# Changing a nanobody's side chains against RuvA

A glycine, with no side chain to offer, sits at the end of a helix in this site on RuvA, the Holliday junction branch migration subunit from Pseudomonas savastanoi pv. phaseolicola. Around it lie hydrophobic side chains and a pair of glutamates.

The target sequence: MIGRLRGSLAEKQPPHLVLDVNGVGYELEVPMTTLYRLPHVGETVTLHTHLVVREDAHLLYGFYEKRERELFRELIRLNGVGPKLALALMSGLEVDELVRCVQAQDTSALTRIPGVGKKTAERLLVELKDRFKAWESLPGTFTLVSNGPNQAEPVASAESDAVSALISLGYKPQEASKAVSAIKEKDLSSADLIRRALKGMG

The starting nanobody: QLQLVESGGGLVQAGGSLRLSCTASGSVYGMGWFRQGPGKEREFVAYIGWLSGSTYYADSVKGRFTISRDNAKNTLYLQMNSLKSEDTAVYYCAALDAESTDFGFVWGKGTRVTVSS

The predicted pose of the binder on its target:
Amino acid sequence: MIGRLRGSLAEKQPPHLVLDVNGVGYELEVPMTTLYRLPHVGETVTLHTHLVVREDAHLLYGFYEKRERELFRELIRLNGVGPKLALALMSGLEVDELVRCVQAQDTSALTRIPGVGKKTAERLLVELKDRFKAWESLPGTFTLVSNGPNQAEPVASAESDAVSALISLGYKPQEASKAVSAIKEKDLSSADLIRRALKGMG
Amino acid sequence: QLQLVESGGGLVQAGGSLRLSCTASGSVYGMGWFRQGPGKEREFVAYIGWLSGSTYYADSVKGRFTISRDNAKNTLYLQMNSLKSEDTAVYYCAALDAESTDFGFVWGKGTRVTVSS
């Protein structure tokens, strides 16, 4: 129902804030990945929102990026994942980090959550993998992986392309990511990154 | 009740270094440092993601400050190098309480850092 709010940041009381929209003060809960990106009190910010209506409360959750809100919506659909656990996950991991964790089926990050054992972490990663596949079929620019191409060739895009190419060549995702991230030279094309990563993987 | 205890503040000359510590009394989801200068609002300094260990810094401190965590000691650190007079503030540890059902966010009482010319 309420999908976006733009207004003046009236209060910051983490994890809560108050956004003043034309004299109406909306109280939102936000993850740390949104909180550290907020401007100073008194400045204008736009947040993507998700409303949860309960018999005794209206709960408004806020996210700096639309991708973060879409991730939150997918997380709360999972069995045993409510808004509190979803916000805790998103306070520990950026969207791209969680996507990489899901692609690698790496339980180590999730088992650090109190009450999440190895079995639960494995189930969550499998369920998220299926949902991320469905999400990537949606139209538009909102993906869970690195942003799509711009007119400029950003370093992060070239690195993402290099990792994907190495995975297509049969390397494990963790090997590919490690090999590309070990390259210290800056502003390399994806082709140069691939060539140097293959040399390092030997 | 989750408690956060900061230490390591003090007086230092510009260009010097200090190391801040914050010990949490219970389980946390994530920890960070904020600061409040004289007559200013509390501002973000650095955060470490509890799950990934990824670090995030305010632009004003990038390259000079390093956040780290010792999980065995349940302790957060902030290594502050190349200190400037504008770094003078009360530094607050903040954490997300893992044992709270309402996603509790807890502040320490702060430790004062003064950078002299």
């Amino acid at each position: 129902m309420i999908g976006r709010l733009r207004g003046s940041l009236a209060e910051k009381q983490p994890p809560h804030l108050v956004l003043d929209v034309n004299g109406v003060g909306y109280e939102l809960e936000v993850p740390m990945t949104t909180l550290y990106r907020l401007p100073h009190v008194g400045e204008t910010v736009t947040l993507h929102t998700h409303l949860v209506v309960r018999e005794d409360a209206h709960l408004l959750y806020g996210f700096y990026e639309k991708r973060e809100r879409e991730l939150f919506r997918e997380l709360i659909r999972l069995n045993g994942v409510g808004p509190k656990l979803a916000l805790a996950l998103m306070s520990g991991l950026e969207v791209d980090e969680l996507v990489r964790c899901v692609q690698a089926q790496d339980t180590s990050a999730l088992t650090r959550i109190p009450g999440v054992g190895k079995k639960t972490a494995e189930r969550l990663l499998v369920e998220l993998k299926d949902r991320f596949k469905a999400w990537e079929s949606l139209p538009g620019t909102f993906t869970l992986v690195s942003n799509g191409p711009n007119q400029a060739e950003p370093v992060a895009s070239a690195e993402s392309d290099a990792v994907s190419a190495l995975i297509s060549l049969g390397y494990k995702p963790q090997e590919a990511s490690k090999a590309v991230s070990a390259i210290k030279e800056k502003d390399l094309s994806s082709a140069d990154l691939i060539r140097r990563a293959l040399k390092g993987m030997g | 009740q989750l408690q956060l205890v900061e230490s390591g503040g003090g007086l230092v000359q510009a260009g010097g270094s200090l190391r801040l510590s914050c010990t949490a009394s219970g389980s946390v989801y994530g920890m960070g440092w904020f600061r409040q200068g004289p007559g200013k609002e509390r501002e973000f300094v650095a955060y470490i993601g509890w799950l990934s260990g990824s670090t995030y810094y305010a632009d004003s401190v990038k390259g000079r400050f390093t956040i780290s965590r010792d999980n065995a000691k349940n302790t957060l650190y902030l290594q502050m190098n190349s200190l400037k007079s504008e770094d003078t503030a009360v530094y607050y540890c903040a954490a997300l309480d893992a044992e709270s059902t309402d996603f509790g966010f807890v502040w320490g009482k702060g430790t004062r850092v003064t950078v002299s010319s």

Every structure and binding outcome here comes from a computational prediction, and none is measured. Numbering runs sequentially along each chain, without an antibody scheme. Target residues are always marked as RuvA's, and the rest belong to the nanobody. Each variant builds on the baseline, the best design so far.

## T101Y, F103D and F105L

T101 has no steady partner, F103 rests on RuvA's K84 and A88, and F105 covers RuvA's P14, P15 and M32. Is this variant predicted to outperform the baseline?

No, it underperforms, and the starting design stays. No reliable pose emerges. Losing aromatic cover may be the cost, but the changes cannot be separated.

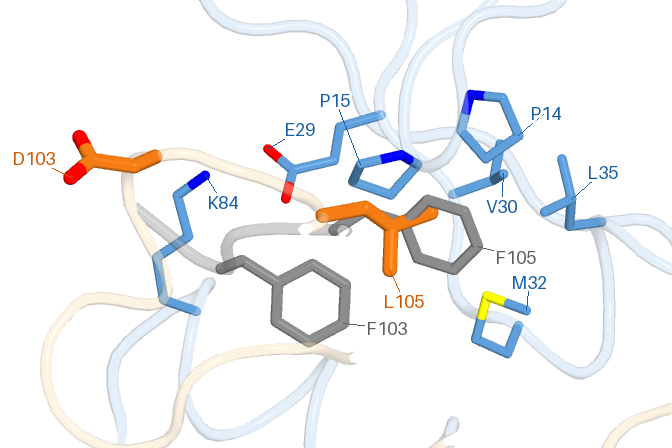
F105L and F103D near RuvA's P14, P15, M32 and K84, with old side chains gray, new ones orange and target residues blue. These views use one predicted model apiece and draw its polar contacts as dashes; the description keeps to bonds found in a majority of the models.

## S54K and G104Y

S54 hydrogen-bonds to RuvA's E97, while G104 makes no lasting contact. Do these changes strengthen predicted binding?

Yes, greatly, and both enter the baseline. K54 forms a salt bridge with RuvA's E94, and Y104 grazes RuvA's P15 and H16. Elsewhere, S100 gains a backbone hydrogen bond with RuvA's K84. A positive charge plausibly suits the acidic patch, although replacing a flexible glycine may also help by shaping its loop.

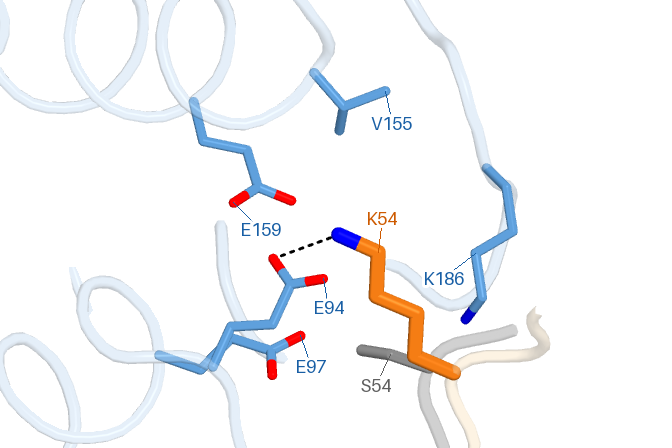
S54K beside RuvA's E94 and E97.

## L96Y and A98N

L96 brushes RuvA's M32 and S91, and A98 sits against RuvA's P114. Is modelled binding tighter or looser?

Looser, so neither change is kept. Y96 leans on RuvA's S91 and N98 stays against RuvA's P114, but the pose shifts and S52 loses a hydrogen bond to the backbone of RuvA's G92. Either larger side chain could be displacing the nanobody.

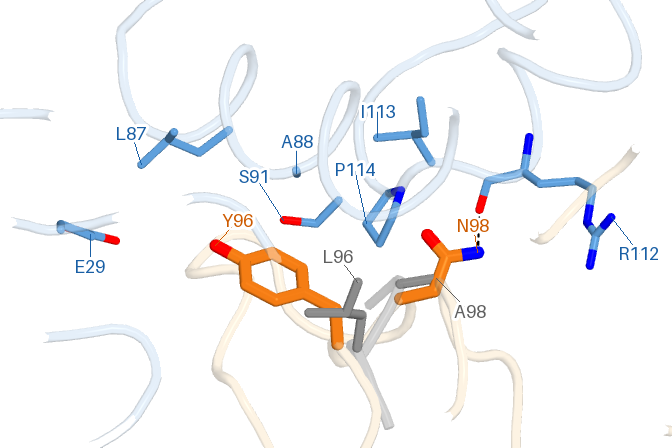
L96Y and A98N near RuvA's S91 and P114, with the old binder laid onto the new pose.

## L51V and T101Y

L51 nestles among RuvA's G92, L93, R112 and I113, while T101 just reaches RuvA's K84. Is predicted binding up, down or flat?

Down sharply, and the baseline holds. V51 meets RuvA's L93 and A109 but no longer its G92 or I113, and S52 loses its backbone pairing with RuvA's G92. Y101 remains marginal. Valine may be too short to fill this hydrophobic patch.

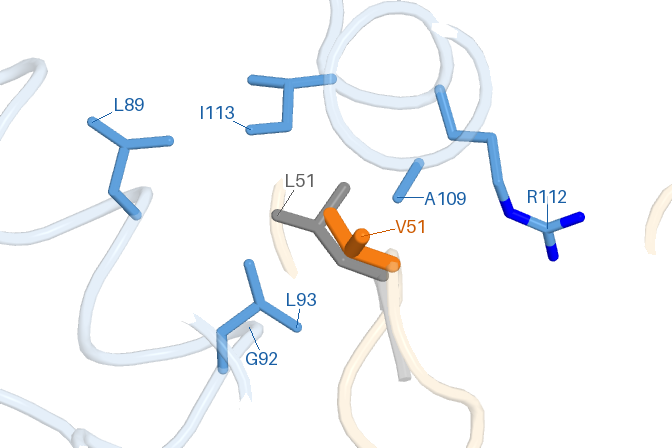
L51V among RuvA's L93, A109, R112 and I113.

## Y29L, G53Q and L96Y

Y29 lies against RuvA's A88, I113 and P114, G53 has no stable partner, and L96 skims RuvA's M32 and S91. Does this variant outperform the baseline in predicted binding?

No, they perform alike, and the baseline stays. In a shifted pose, Y96 contacts RuvA's A88 and hydrogen-bonds to its S91. L29 gives up RuvA's P114, and Q53 finds no partner. Gains and losses may cancel.

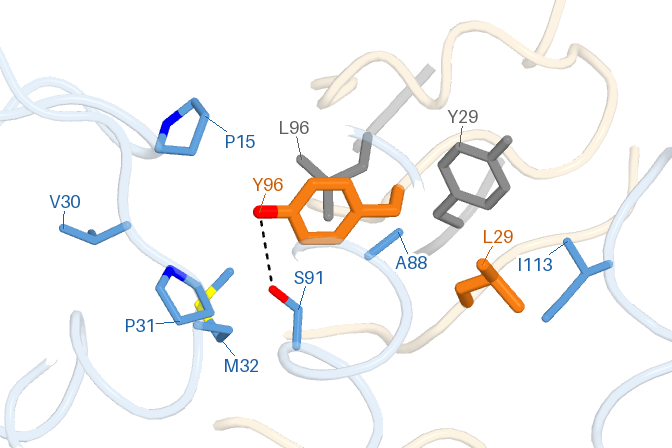
Y29L and L96Y near RuvA's A88, S91 and I113.

## G49H and F103V

G49 grazes RuvA's S91 and G92. F103 touches RuvA's P15, K84 and L87, with a backbone hydrogen bond to RuvA's H16. Do the changes strengthen computed binding?

No, it stays about the same, and neither is kept. H49 hydrogen-bonds to the backbone of RuvA's S91 and lies along RuvA's G92 and L93, while V103 hardly reaches RuvA's K84. A gain at 49 could be offsetting a loss at 103.

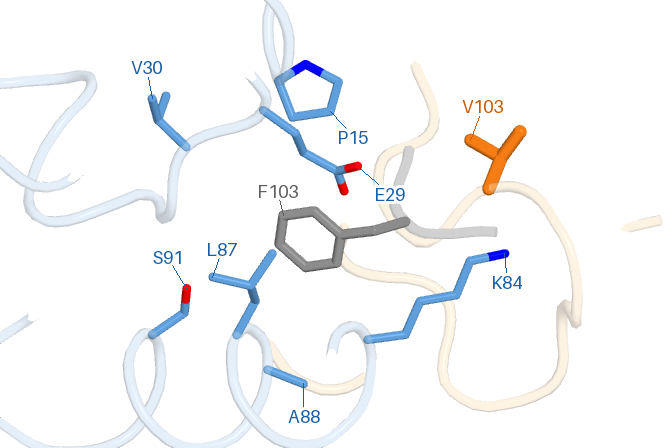
F103V near RuvA's P15, K84 and L87.

## Y47L, K54Y and F103L

Y47 contacts RuvA's M32 and hydrogen-bonds to the backbone of RuvA's S91. K54 pairs with RuvA's E94, and F103 rests on RuvA's P15, K84 and L87. Is predicted binding tighter or looser?

Much looser, so the baseline stands. There is no dependable pose to inspect. Removing a hydroxyl, a charge and aromatic surface together may be too much.

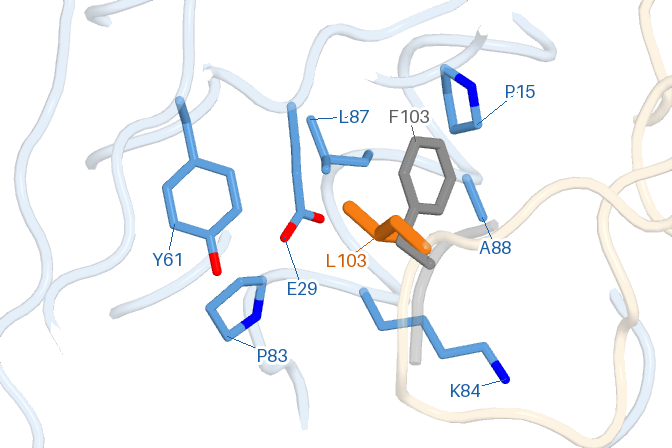
F103L near RuvA's P15, K84 and L87, with the variant laid onto the earlier design's pose.

## G53Y and Y56L

G53 lacks a steady contact, whereas Y56 lies against RuvA's Y36 and hydrogen-bonds to RuvA's E94. Does modelled binding go up, go down or stay flat?

Far down, and both changes are dropped. The pose is too uncertain to read. Leucine cannot supply tyrosine's ring or hydroxyl, and the loop may also need glycine's flexibility at 53.

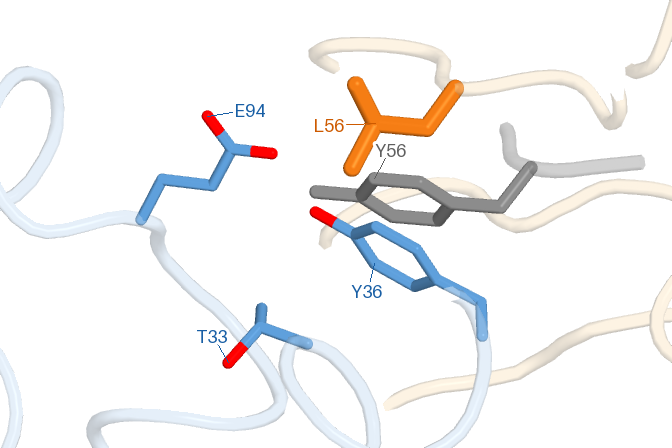
Y56L beside RuvA's T33, Y36 and E94.

## L51S and S100Q

L51 fills the patch around RuvA's L93 and I113, and S100 has a backbone hydrogen bond with RuvA's K84. Is this variant expected to outperform the baseline?

No, it underperforms badly and is set aside. No trustworthy pose appears. A small polar serine probably leaves the hydrophobic patch unfilled, echoing valine, though S100Q may contribute.

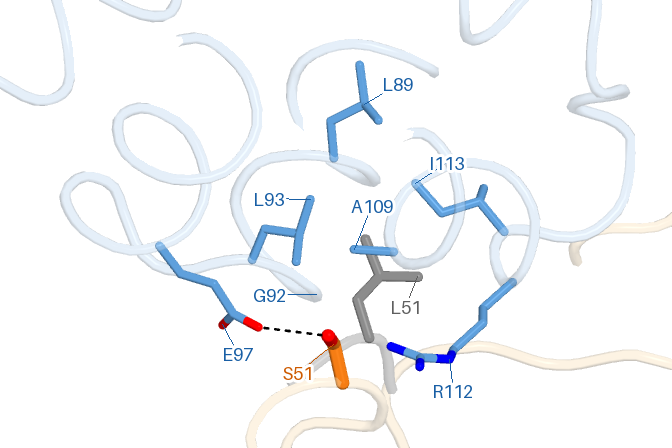
L51S among RuvA's G92, L93, R112 and I113.

## G49D and A98R

G49 lightly touches RuvA's S91 and G92, and A98 rests on RuvA's P114. Does this pair strengthen predicted binding?

No, it gets much weaker, and the baseline is unchanged. Without a credible pose, the reasons are guesses: aspartate may be repelled by backbone oxygens and RuvA's E94, or arginine may crowd the space alanine occupies.

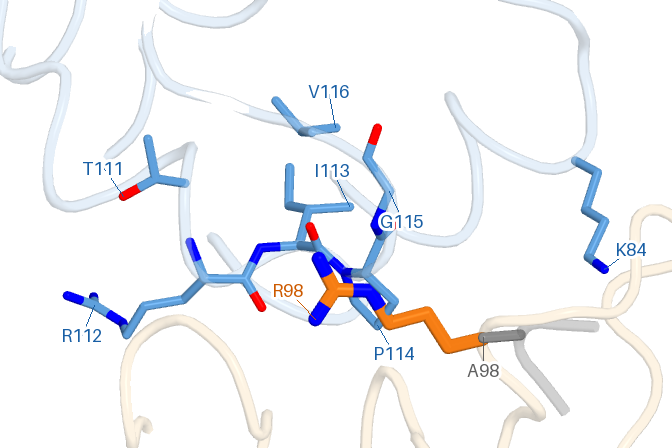
A98R near RuvA's R112, P114 and G115, with the variant laid onto the earlier design's pose.

## K54R and D102N

K54 makes its salt bridge with RuvA's E94, while D102 only brushes RuvA's K84. Is computed binding tighter or looser?

Looser, so neither change carries forward. R54 still touches RuvA's E94 but forms its salt bridge with RuvA's E97. N102 stays peripheral, and S100 loses its bond with RuvA's K84. The redirected bridge may matter, as may removing a negative charge near that lysine.

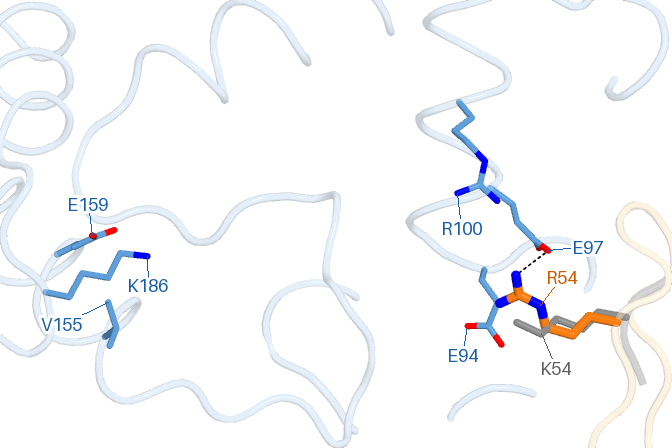
K54R beside RuvA's E94 and E97.

## G30P, G49R and L96Y

G30 has no regular partner, G49 skims RuvA's S91 and G92, and L96 grazes RuvA's M32 and S91. Is predicted binding up, down or flat?

Up, and all three changes join the baseline. R49 hydrogen-bonds to the backbone of RuvA's M90, S91 and L93 and stretches along RuvA's G92 to E94. Y96 meets RuvA's A88 and hydrogen-bonds to its S91, while P30 makes no steady contact. As the pose shifts, W50 gains a backbone pairing with RuvA's G92 and Y47 loses its bond to RuvA's S91.

Arginine suits the free carbonyl oxygens at a helix end, making R49 a likely contributor, though no variant isolates it.

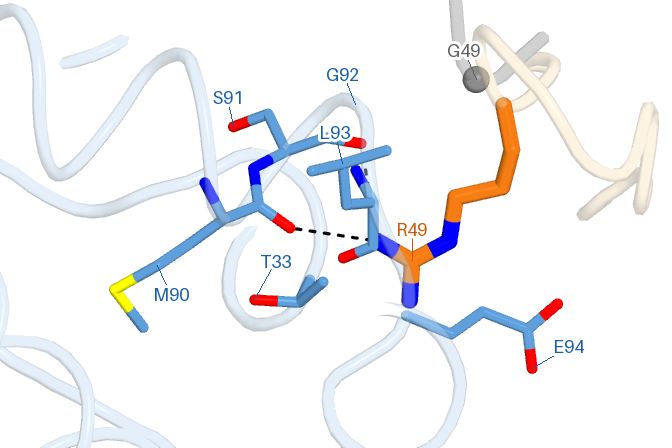
G49R alongside RuvA's M90, S91, G92, L93 and E94.

## M31Y and Y56F

M31 rests on RuvA's S91, and Y56 on RuvA's Y36. Is this variant predicted to outperform the new baseline?

No, it underperforms and is discarded. F56 keeps the contact with RuvA's Y36, but Y31 moves to RuvA's M32 and R49 loses its bond to the backbone of RuvA's S91. Bulk at 31 may disturb that network, although the missing hydroxyl at 56 could also count.

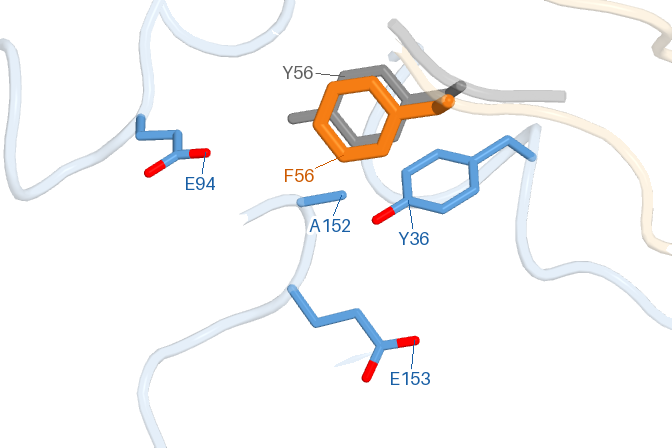
Y56F near RuvA's Y36 and E94.

## Y29R, L51R and F105W

Y29 touches RuvA's P114, L51 sits among RuvA's L93, E97, A109, R112 and I113, and F105 covers RuvA's P14, P15 and M32. Do these changes strengthen modelled binding?

No, it gets far weaker, and none is kept. R29 retains its contact, while W105 trades RuvA's P14 for its L35. R51 forms a salt bridge with RuvA's D106 but leaves RuvA's R112 and I113. That charge pair may be poor compensation for leucine's snug fit.

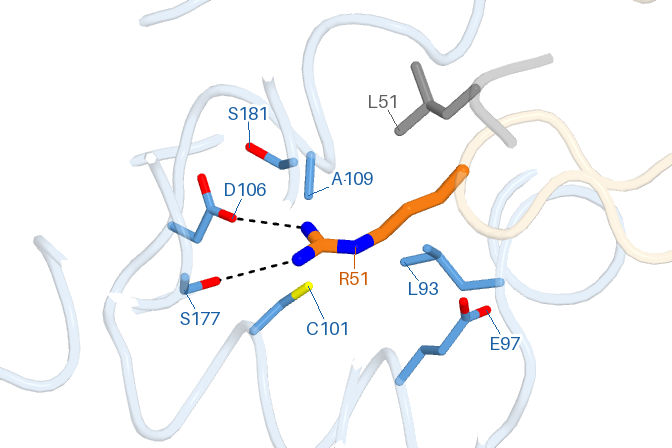
L51R near RuvA's L93, D106 and A109.

## W50Y and Y96R

W50 spans RuvA's A88, G92 and I113 and pairs with that glycine's backbone. Y96 touches RuvA's A88 and hydrogen-bonds to its S91. Is predicted binding tighter or looser?

Far looser, so the baseline remains. In a shifted pose, Y50 contacts RuvA's P114 instead, and R96 keeps only RuvA's A88. R49 also loses its bond to RuvA's S91. The original rings probably help seat the nanobody on this helix.

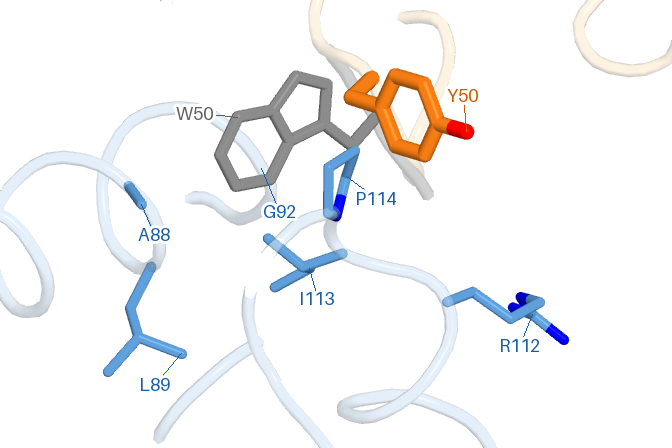
W50Y near RuvA's A88, G92, I113 and P114.

## R49G, K54S and Y96L

These changes restore the starting residues. R49 bonds to RuvA's backbone at M90, S91 and L93, K54 now only grazes RuvA's E94 and V155, and Y96 bonds to RuvA's S91. Is computed binding up, down or flat?

Down steeply, and the reversals are rejected. The pose shifts and S54 regains RuvA's E97, but G49 and L96 lack their predecessors' hydrogen bonds. Losing that grip on the helix end is the likely cost.

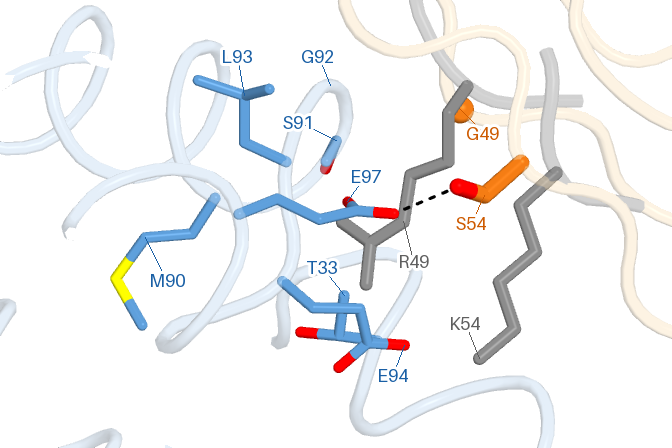
R49G and K54S near RuvA's M90, S91, E94 and E97.

## V28N, Y47I and R49V

V28 brushes RuvA's P114, Y47 lies against RuvA's M32 and Y36, and R49 bonds to the helix end. Is this variant expected to outperform the baseline?

No, it underperforms, and the baseline stays. N28 and I47 keep the same partners. V49 touches RuvA's L93 and E94, but its side chain cannot donate hydrogen bonds, which plausibly explains some of the decline.

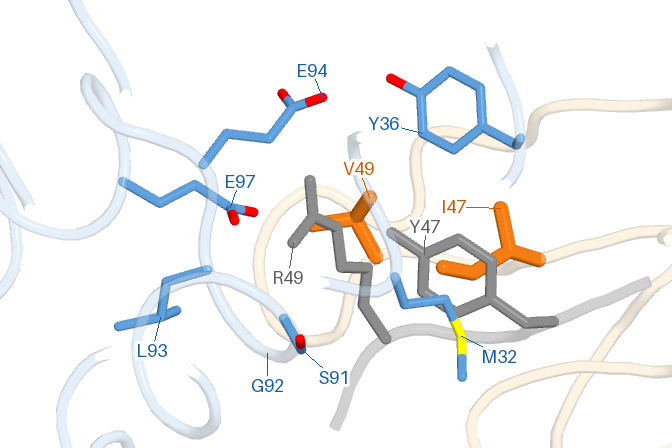
R49V and Y47I near RuvA's M32, Y36, L93 and E94.

## Y29R, R49S and L51R

Y29 rests on RuvA's P114, R49 holds the backbone around RuvA's S91, and L51 fills the patch by RuvA's L93 and I113. Do these changes strengthen predicted binding?

No, it weakens greatly, and none is adopted. The pose shifts, R29 has no steady partner, and S49 bonds only to the backbone of RuvA's G92. R51 touches RuvA's L93 and A109 but lies near RuvA's positive R112. Repulsion may compound the thinner hydrogen bonding.

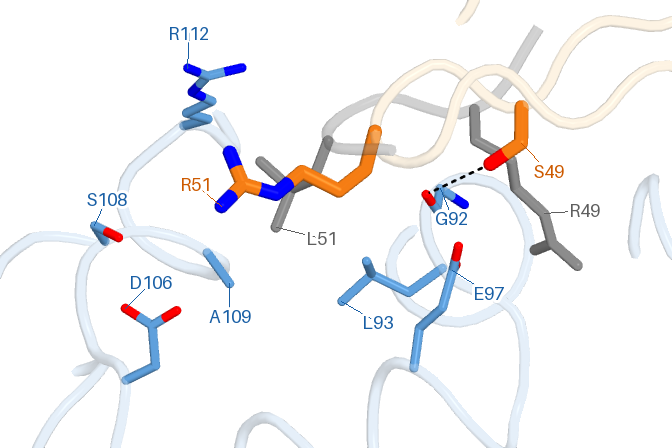
L51R and R49S near RuvA's G92, L93, A109 and R112.

## G30P, G49R, S54K, L96Y and G104Y together

The best design overall carries these five changes. It is predicted to bind far better than the start, with moderate confidence in the modelled interface.

Its sequence: QLQLVESGGGLVQAGGSLRLSCTASGSVYPMGWFRQGPGKEREFVAYIRWLSGKTYYADSVKGRFTISRDNAKNTLYLQMNSLKSEDTAVYYCAAYDAESTDFYFVWGKGTRVTVSS

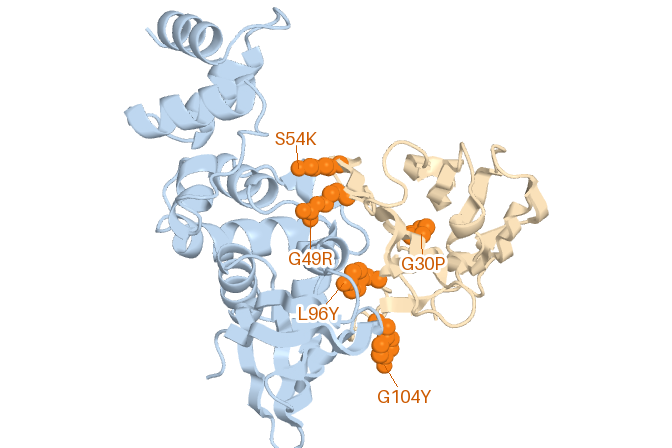
The whole final complex, with RuvA pale blue, the nanobody pale orange and side chains that differ from the start as orange spheres.

## What RuvA wants from a binder

The predictions favor a grip on the helix end around RuvA's G92: arginine at 49 to bond with the backbone, tryptophan at 50 to lie across the helix, and leucine at 51 to fill the neighboring hydrophobic patch. Tyrosine at 96 adds a bond to RuvA's S91, though it accompanies an improvement only alongside P30 and R49. Because changes always come in groups, these individual preferences are inferences.

The aromatic F34, F44, Y47, Y56, F105 and W107 cover a second surface around RuvA's P14, M32 and Y36. K54 and Y104 are favored as a pair, although the final contacts do not explain why.

The predictions disfavor variants with a smaller or charged residue at 51, with aspartate at 49, or with R49 or the rings at 50 and 96 replaced. They also caution against trading hydrophobic fit for a new salt bridge.